Side-chain swaps in an antibody against an AraC-type domain

The starting design is an antibody Fv that sits with loops from both its heavy and light chains against an AraC-type arabinose-binding/dimerisation domain-containing protein from Balneolales. None of these antibodies has been made or tested; all structures and binding effects are predictions.

Target sequence: MAVRCEITYPSGDQFPERGILSETVHKNDHTALVVMHLAPGEELNEHTSKFPVWIQTMDGQGVLKTPTEEHEMRPGTWIFLNPSEEHAVYPSGDRILRFALVIMK

Starting design: VH: QVQLQESGPGLVKPSETLSLTCTVSGGSGRSYRVSWVRQPPGKGLEWIGYINSGGGAYYNPSLKSRLTISVDMSKSQFSLTLSSATAADTAVYYCARPGPKSYVNNLGYWGQGTLVTVSS VL: DIVMTQSPLSLPVTPGEPASISCRSSQSLENEYDENDLAWYLQKPGQSPQLLIYLASKRASGVPDRFSGSGSGTDFTLKISRVEAEDVGVYYCMQYLEQPLTFGQGTRLEIK

Folding the sequences together gives this model.
């Protein structure tokens, strides 16, 4: 089968209560699709990826920061990160921040 | 510079509640986790659980039924209680928080630790 | 829970000689970025643990370059190229891929 179809979180109100969860939806030699869940009060500290990454905000609000830039994350926002770009993610508001990571290997 | 300091009683009687406080100072104003770790004398390290700045907590299943971790962010104080203490709970208790460059789970900054002895 | 197993548990070393400590996990520690969520700590006598290595191979700030970490998946190694007297203590590996966080049993490094 050459096609893979995944459906995740069609309702924005159902989510785990844990602080930070990563859910690998699919992973192979070419890509990884991960959904991240950050509860209010959590953050992803300064980090880099050795792969290019698209980040798409699915639900909630937050901020992605680099050493030189700051980008709001709202449902529908797409952010591209080159390999080795430092970034951190901070939820804002009182809802979970949910976003997809598309890791391109 | 991030600093963590544990405080609490050194001696707890069996069946009573063990209570500790961790005060965190320094660092940015950003949200973060504080974890608790314990070490019985002469033995290894055991992760107890964490709490985030918004009050969400995760407990090690081995202790979950007796454990409460709480936070007062206005004082940067993180508290641990462990009910129905036994001699097996005698340990040095540490609080710790994530260091840079590795999502939230590593334990980069540690307090000095405080010994709690549970003795009849 | 991910079980972490260290060997040896006791490691006497002559000053100036290399040392090597093994850590094995009950399941892969590889995360979604193909990095390994493994840390090494040193607890010197009477002190709190201090972070030496994170992501299996990266030295924490201030850690001398005689310390190095390697390995992937389930097998990891901490090496000290030349042991000094200040390196005495107990070394722990820890996985931080998933909760609960778990430590190895510790390796006590001694001089002589």
């Amino acid at each position: 089968m050459a096609v893979r179809c995944e459906i995740t979180y069609p309702s924005g109100d159902q989510f785990p209560e844990r602080g930070i969860l990563s859910e690998t939806v699919h992973k192979n030699d070419h890509t990884a699709l991960v959904v991240m869940h950050l509860a209010p009060g959590e953050e992803l500290n300064e980090h880099t990826s050795k792969f290019p990454v698209w980040i798409q905000t699915m639900d909630g609000q937050g901020v992605l920061k680099t050493p030189t830039e700051e980008h709001e994350m709202r449902p529908g926002t797409w952010i591209f990160l080159n390999p080795s770009e430092e970034h951190a993610v901070y939820p804002s508001g009182d809802r979970i921040l949910r976003f997809a990571l598309v890791i391109m290997k | 510079q991030v600093q963590l300091q544990e405080s609490g009683p050194g001696l707890v009687k069996p069946s009573e509640t063990l209570s500790l406080t961790c005060t965190v100072s320094g660092g940015s104003g950003r949200s973060y986790r504080v974890s608790w770790v314990r070490q019985p004398p002469g033995k290894g390290l055991e992760w107890i659980g964490y709490i985030n700045s918004g009050g969400g907590a995760y407990y090690n299943p081995s202790l979950k039924s007796r454990l409460t971790i709480s936070v007062d962010m206005s004082k940067s104080q993180f508290s641990l209680t462990l009910s129905s203490a036994t001699a097996a709970d005698t340990a040095v208790y540490y609080c710790a928080r994530p260091g840079p460059k590795s999502y939230v789970n590593n334990l980069g900054y540690w307090g000095q630790g405080t010994l709690v002895t549970v003795s009849s | 829970d991910i079980v972490m197993t260290q060997s040896p548990l006791s490691l006497p070393v002559t000053p100036g000689e290399p040392a090597s400590i093994s850590c094995r996990s009950s399941q892969s520690l590889e995360n979604e970025y193909d990095e390994n969520d493994l840390a090494w700590y040193l607890q010197k006598p009477g002190q709190s643990p201090q972070l030496l290595i994170y992501l299996a191979s990266k030295r924490a700030s201030g850690v001398p370059d005689r310390f190095s970490g390697s390995g992937s998946g389930t097998d990891f190694t901490l090496k000290i190229s030349r042991v000094e007297a200040e390196d005495v203590g107990v070394y722990y590996c820890m996985q931080y891929l998933e909760q609960p966080l778990t430590f190895g049993q510790g390796t006590r490094l001694e001089i002589k």

Numbering runs sequentially along each chain, and antibody residues are marked heavy or light. Heavy Arg33 and Asn52 hold target Glu42, while heavy Lys101 forms a salt bridge with target Glu86. Light Glu32 and Tyr33 rest against target Ile103, and light Asp34 pairs with target Lys27 and Lys105.

The first mutant combines heavy valine 104 to leucine, light glutamate 32 to glycine and light glutamate 35 to glycine. Our model estimates that it diminishes binding, and cannot place it reliably. Glycine cannot reproduce light Glu32's hydrogen bond to target Ser22 or its packing against target Val34 and Ile103, though no single swap can be blamed.

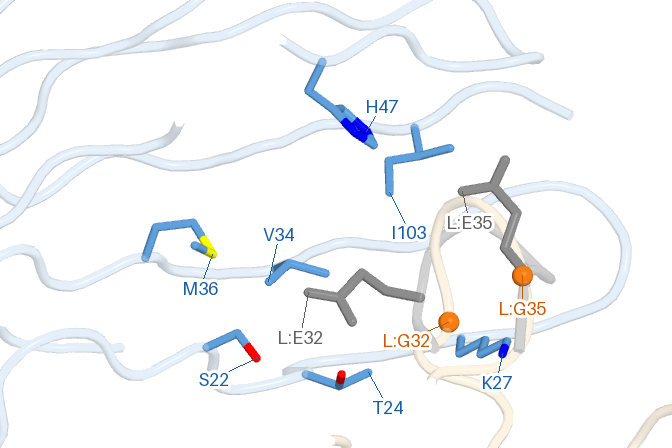
Light glutamates 32 and 35 to glycine, overlaid on the earlier pose near target Ser22 and Val34, with old side chains gray, new ones orange and target residues blue. In every panel, a dashed line is a polar contact in that particular model; the text goes by what most predictions agree on, which may be fewer bonds.

Set heavy asparagine 52 to lysine, heavy lysine 101 to arginine and light glutamate 35 to threonine against the start, and the predicted advantage stays with the start. No dependable pose emerges. The heavy swaps may disturb the bonds to target Glu42 and Glu86.

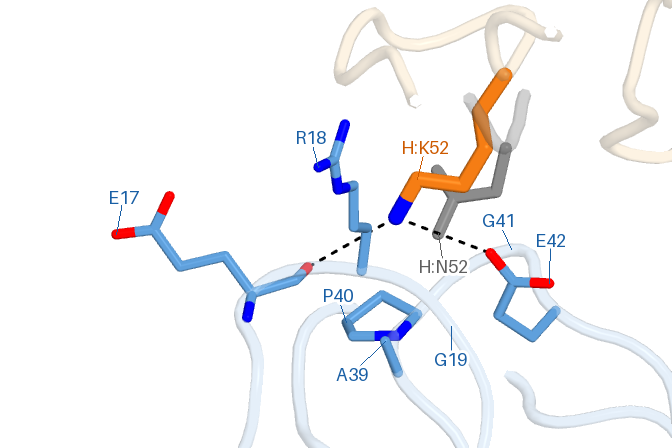
Heavy asparagine 52 to lysine, near target Gly41 and Glu42.

Think of light glutamate 32 to histidine as a predicted upgrade to binding, making this the best design so far. The contacts with target Ser22, Val34 and Ile103 are unchanged. A largely neutral ring plausibly fills this hydrophobic spot without the cost of burying a charge.

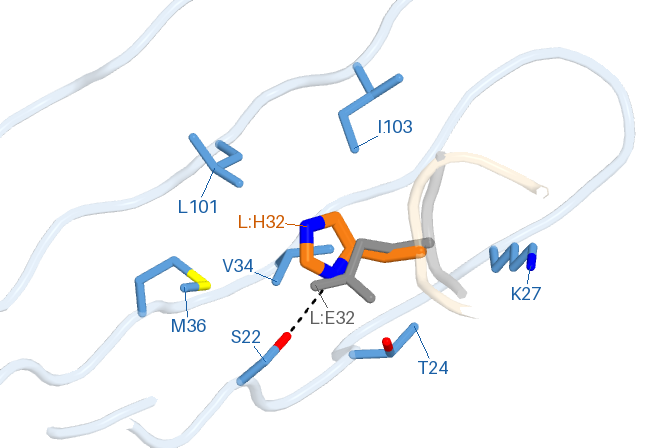
Light glutamate 32 to histidine, near target Ser22, Val34 and Ile103.

Following heavy asparagine 52 to histidine, the modelled complex is far less stable, and its pose is uncertain. The asparagine lies against target Gly41 and hydrogen-bonds to target Glu42 and the Pro40 backbone. A bulkier ring probably cannot match that close fit.

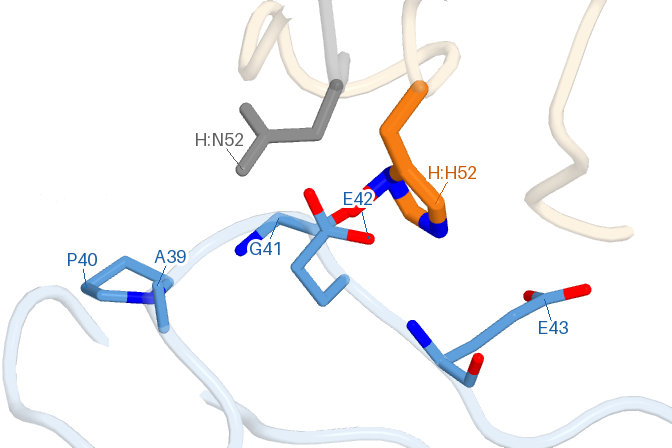
Heavy asparagine 52 to histidine, near target Pro40, Gly41 and Glu42.

The predicted effect of heavy asparagine 105 to aspartate on binding is about neutral, so the asparagine stays. It has no steady partner, and aspartate only grazes target Asn45, apparently leaving little to gain or lose.

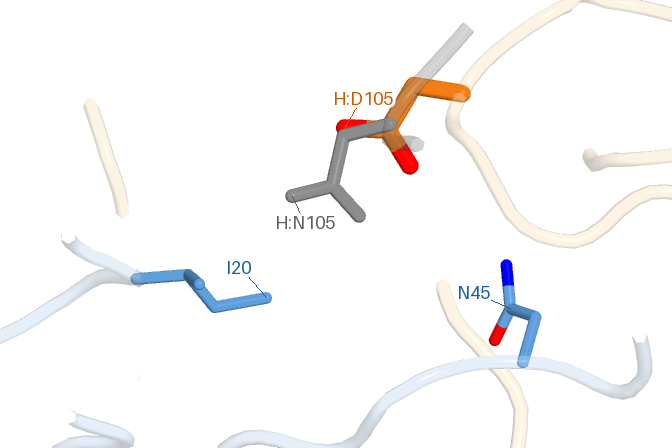
Heavy asparagine 105 to aspartate, near target Ile20 and Asn45.

Our model estimates that light glutamate 35 to asparagine boosts binding, and the swap is kept. Glutamate leans on target Lys50, whereas the shorter amide hydrogen-bonds to the backbone of target Thr48, a likely source of the gain. Other contacts shift too: light His32 trades target Ser22 for Met36, light Asp34 releases target Lys50 and Phe51, and the heavy chain gains packing on target Glu17 and Leu44.

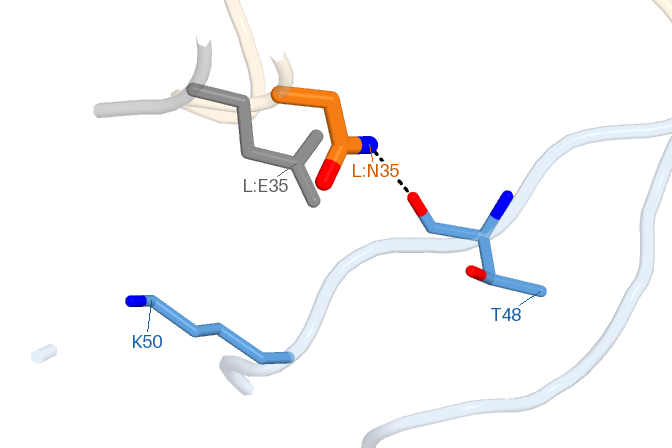
Light glutamate 35 to asparagine, near target Thr48 and Lys50.

Heavy tyrosine 103 to leucine versus the best design so far gives a large predicted advantage to the existing design. Leucine keeps tyrosine's contact with target His47 and adds packing and a backbone hydrogen bond with target Glu46, but heavy Val104 loses target Leu44. These contacts do not readily explain so large a drop.

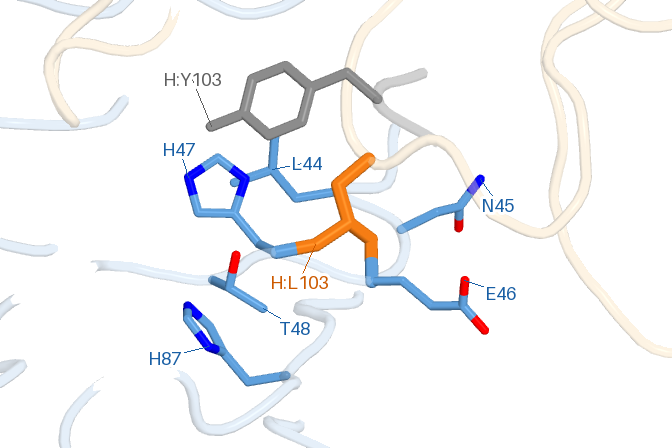
Heavy tyrosine 103 to leucine, near target Leu44, Glu46 and His47.

Think of heavy tyrosine 103 to asparagine as a downgrade to predicted binding. The smaller side chain leaves target His47 and merely brushes target Asn45, seemingly giving up packing with nothing in return.

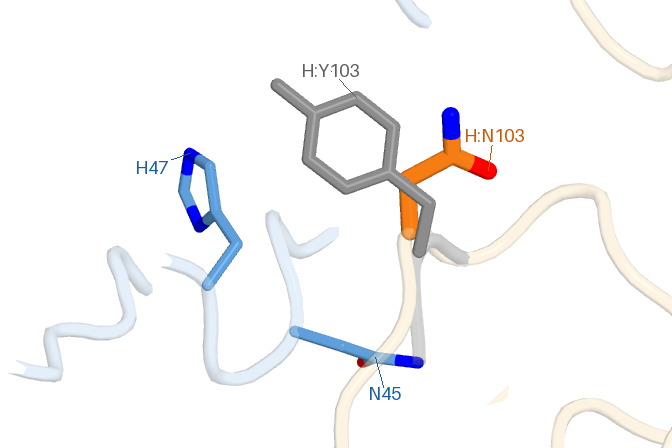
Heavy tyrosine 103 to asparagine, near target Asn45 and His47.

Following heavy glycine 56 to asparagine and light aspartate 34 to glutamate, the complex is predicted to be more stable, and both swaps carry forward. Where glycine had no steady contact, heavy Asn56 hydrogen-bonds to the backbone of target Pro40, and heavy Ser53 gains a backbone bond to target Gly41. Light Glu34 keeps the salt bridge to target Lys105 but loses the one to Lys27. The new bonds may drive the gain, but neither swap is tested alone.

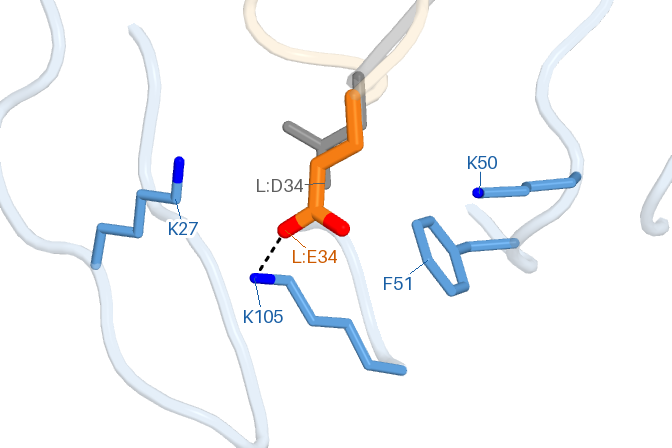
Light aspartate 34 to glutamate, near target Lys27 and Lys105.

The computed effect of heavy serine 102 to phenylalanine on binding is strongly negative. The backbone bond to target Glu46 survives, and the ring adds packing around target Thr66, Pro67 and His87. However, heavy Arg33 loses its salt bridge to target Glu42, heavy Arg30 leaves target Tyr90, and heavy Tyr50 releases target Arg18. Accommodating the ring appears to shift the antibody off established contacts.

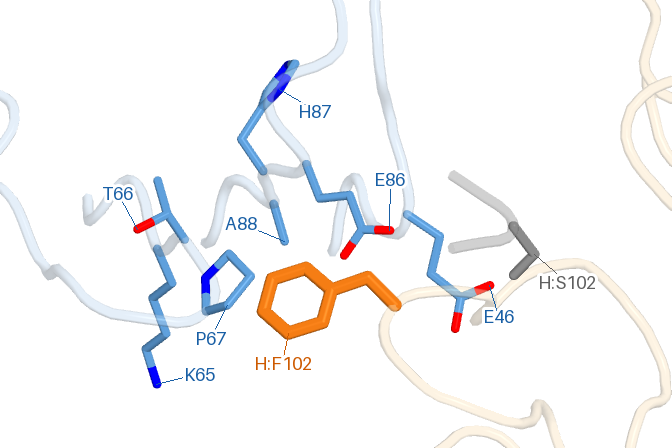
Heavy serine 102 to phenylalanine, near target Glu46, Thr66 and Pro67, with the old binder overlaid on the new pose.

Pair heavy glycine 54 to alanine with heavy serine 102 to phenylalanine, and our model estimates essentially unchanged binding, so neither is kept. Alanine packs against target Pro40, where glycine only skimmed target Gly41. The ring now packs only on target Glu46, while the backbone bonds to target Glu46 and Gly41 and the salt bridge to target Glu86 disappear. Alanine seems to offset the ring's cost.

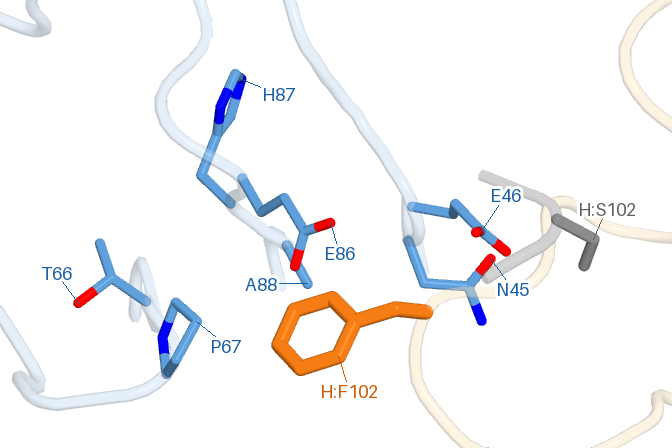
Heavy serine 102 to phenylalanine, near target Asn45, Glu46 and Glu86, with the old binder overlaid on the new pose.

Weigh heavy asparagine 52 to glycine, light tyrosine 33 to aspartate and light glutamate 98 to glycine against the best design so far, and predicted binding heavily favors the existing design. The mutant has no reliable pose. Light Glu98 hardly reaches target Arg18, so likelier causes are the loss of heavy Asn52's hydrogen bonds and of light Tyr33's ring, which nestles among target His47, Val53, Leu101 and Ile103.

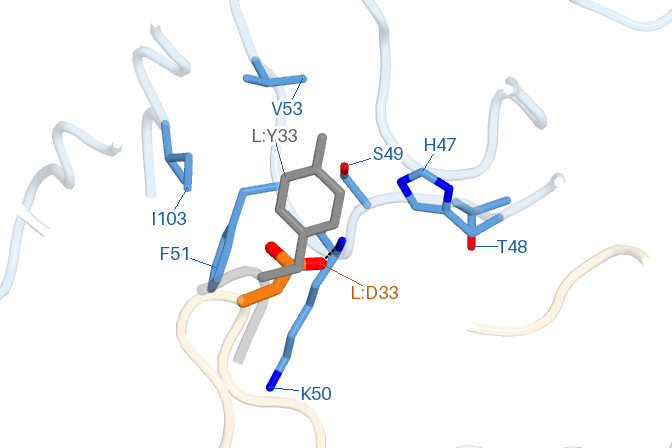
Light tyrosine 33 to aspartate, near target His47, Val53 and Ile103.

Think of heavy tyrosine 103 to glycine, heavy valine 104 to serine and light alanine 60 to aspartate as a joint upgrade to predicted binding; all three are kept. Both heavy positions give up packing on target Leu44, and heavy Ser104 hydrogen-bonds to the backbone of target Glu43. Glycine's flexibility may let the loop make that bond, though the contributions cannot be separated. Light position 60 has no steady target contact before or after.

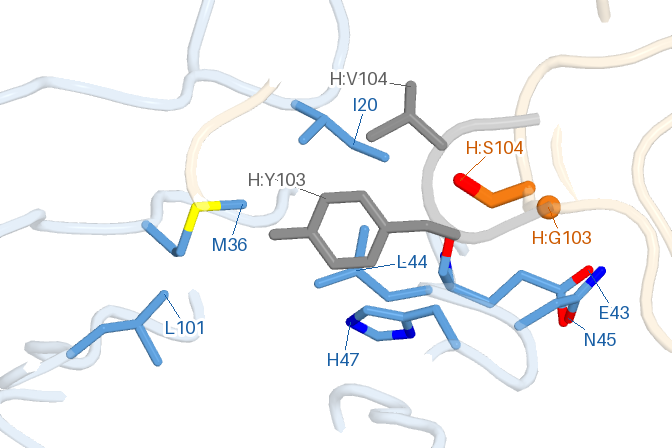
Heavy tyrosine 103 to glycine and valine 104 to serine, near target Glu43, Leu44 and Asn45.

Following heavy serine 53 to isoleucine, light tyrosine 33 to glutamate and light glutamine 99 to asparagine, the modelled complex is less stable. Heavy Ile53 and light Asn99 each retain only part of their predecessors' hydrogen bonding, to target Gly41 and Arg18 respectively. Light Glu33 touches only target Ser49, and light Asn35 loses target Thr48. New salt bridges to target Lys27 and Arg18 apparently cannot compensate.

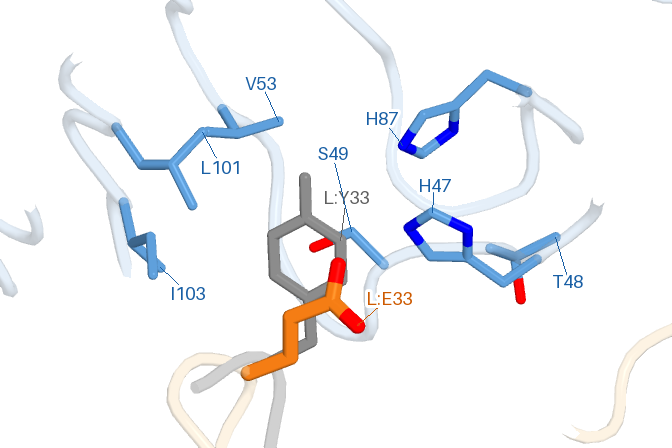
Light tyrosine 33 to glutamate, near target Ser49, His87 and Ile103.

On the updated heavy loop, the effect of heavy serine 102 to phenylalanine on predicted binding is negative. Serine now has no steady contact, while the ring spreads over target Lys65 to Pro67 and Glu86 to Ala88. Heavy Arg30 loses target Glu43 and Tyr90, and heavy Ser104 loses its bond to target Glu43, again suggesting that new packing displaces more useful contacts.

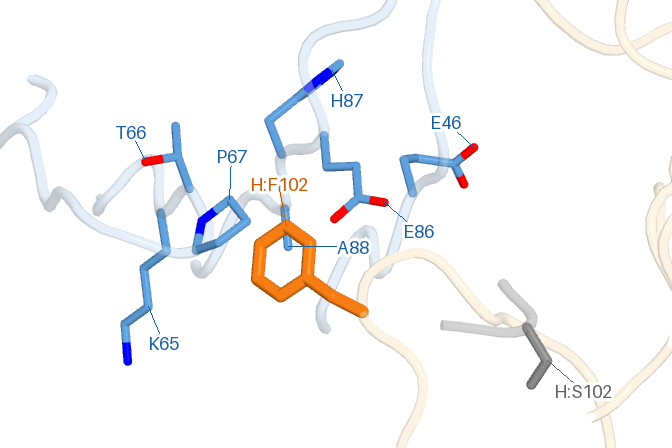
Heavy serine 102 to phenylalanine, near target Lys65, Pro67 and Ala88, with the old binder overlaid on the new pose.

Our model estimates that light tyrosine 33 to glutamine diminishes binding. Glutamine only skims the target loop from His47 to Phe51, giving up tyrosine's hydrophobic packing and its hydrogen bond to target His87. Light Asn35 also loses target Thr48. Despite bonds gained to target Ser22 and Arg18, this single swap suggests that the ring is hard to replace.

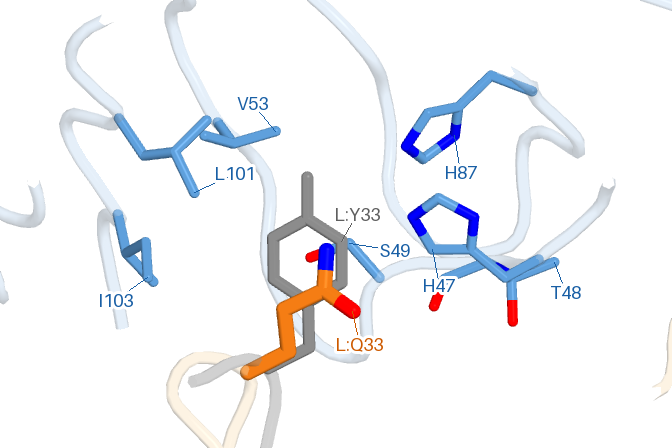
Light tyrosine 33 to glutamine, near target His47, Val53 and His87.

The best design overall carries heavy Asn56, Gly103 and Ser104 with light His32, Glu34, Asn35 and Asp60. It is predicted to bind far better than the start, with a confidently modelled interface.

Final design: VH: QVQLQESGPGLVKPSETLSLTCTVSGGSGRSYRVSWVRQPPGKGLEWIGYINSGGNAYYNPSLKSRLTISVDMSKSQFSLTLSSATAADTAVYYCARPGPKSGSNNLGYWGQGTLVTVSS VL: DIVMTQSPLSLPVTPGEPASISCRSSQSLENHYENNDLAWYLQKPGQSPQLLIYLASKRDSGVPDRFSGSGSGTDFTLKISRVEAEDVGVYYCMQYLEQPLTFGQGTRLEIK

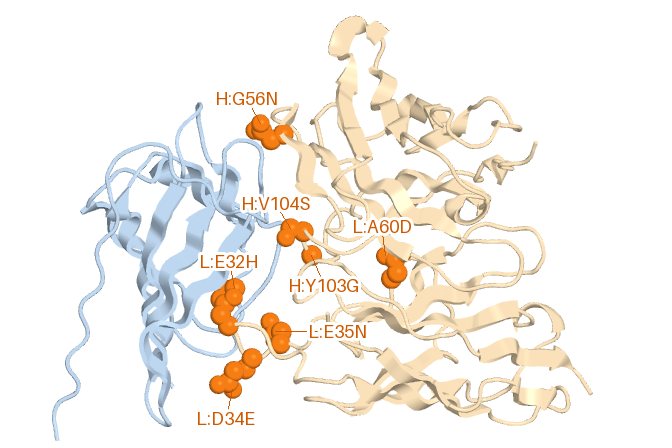
The final complex, with the target pale blue, the antibody pale orange and side chains that differ from the start as orange spheres.

On the heavy chain, the predictions favor compact polar residues that hydrogen-bond to the target backbone from Pro40 to Glu43: heavy Asn52, Ser53, Asn56 and Ser104. Around them, positive side chains at heavy 30, 33 and 101 pair with target Glu43, Glu42 and Glu86.

On the light chain, they favor tyrosine at 33 against target Val53, His87, Leu101 and Ile103, and histidine at 32 on target Val34 and Met36. An acid at light 34 suits target Lys27 and Lys105, both engaged in the final model, while amides at light 35 and 99 reach the backbone of target Thr48 and Arg18.

The predictions argue against replacing heavy Asn52, exchanging light Tyr33 for an acid or amide, and putting phenylalanine at heavy 102 or leucine or asparagine at heavy 103. Extra packing tends to be a poor trade when it costs established contacts elsewhere.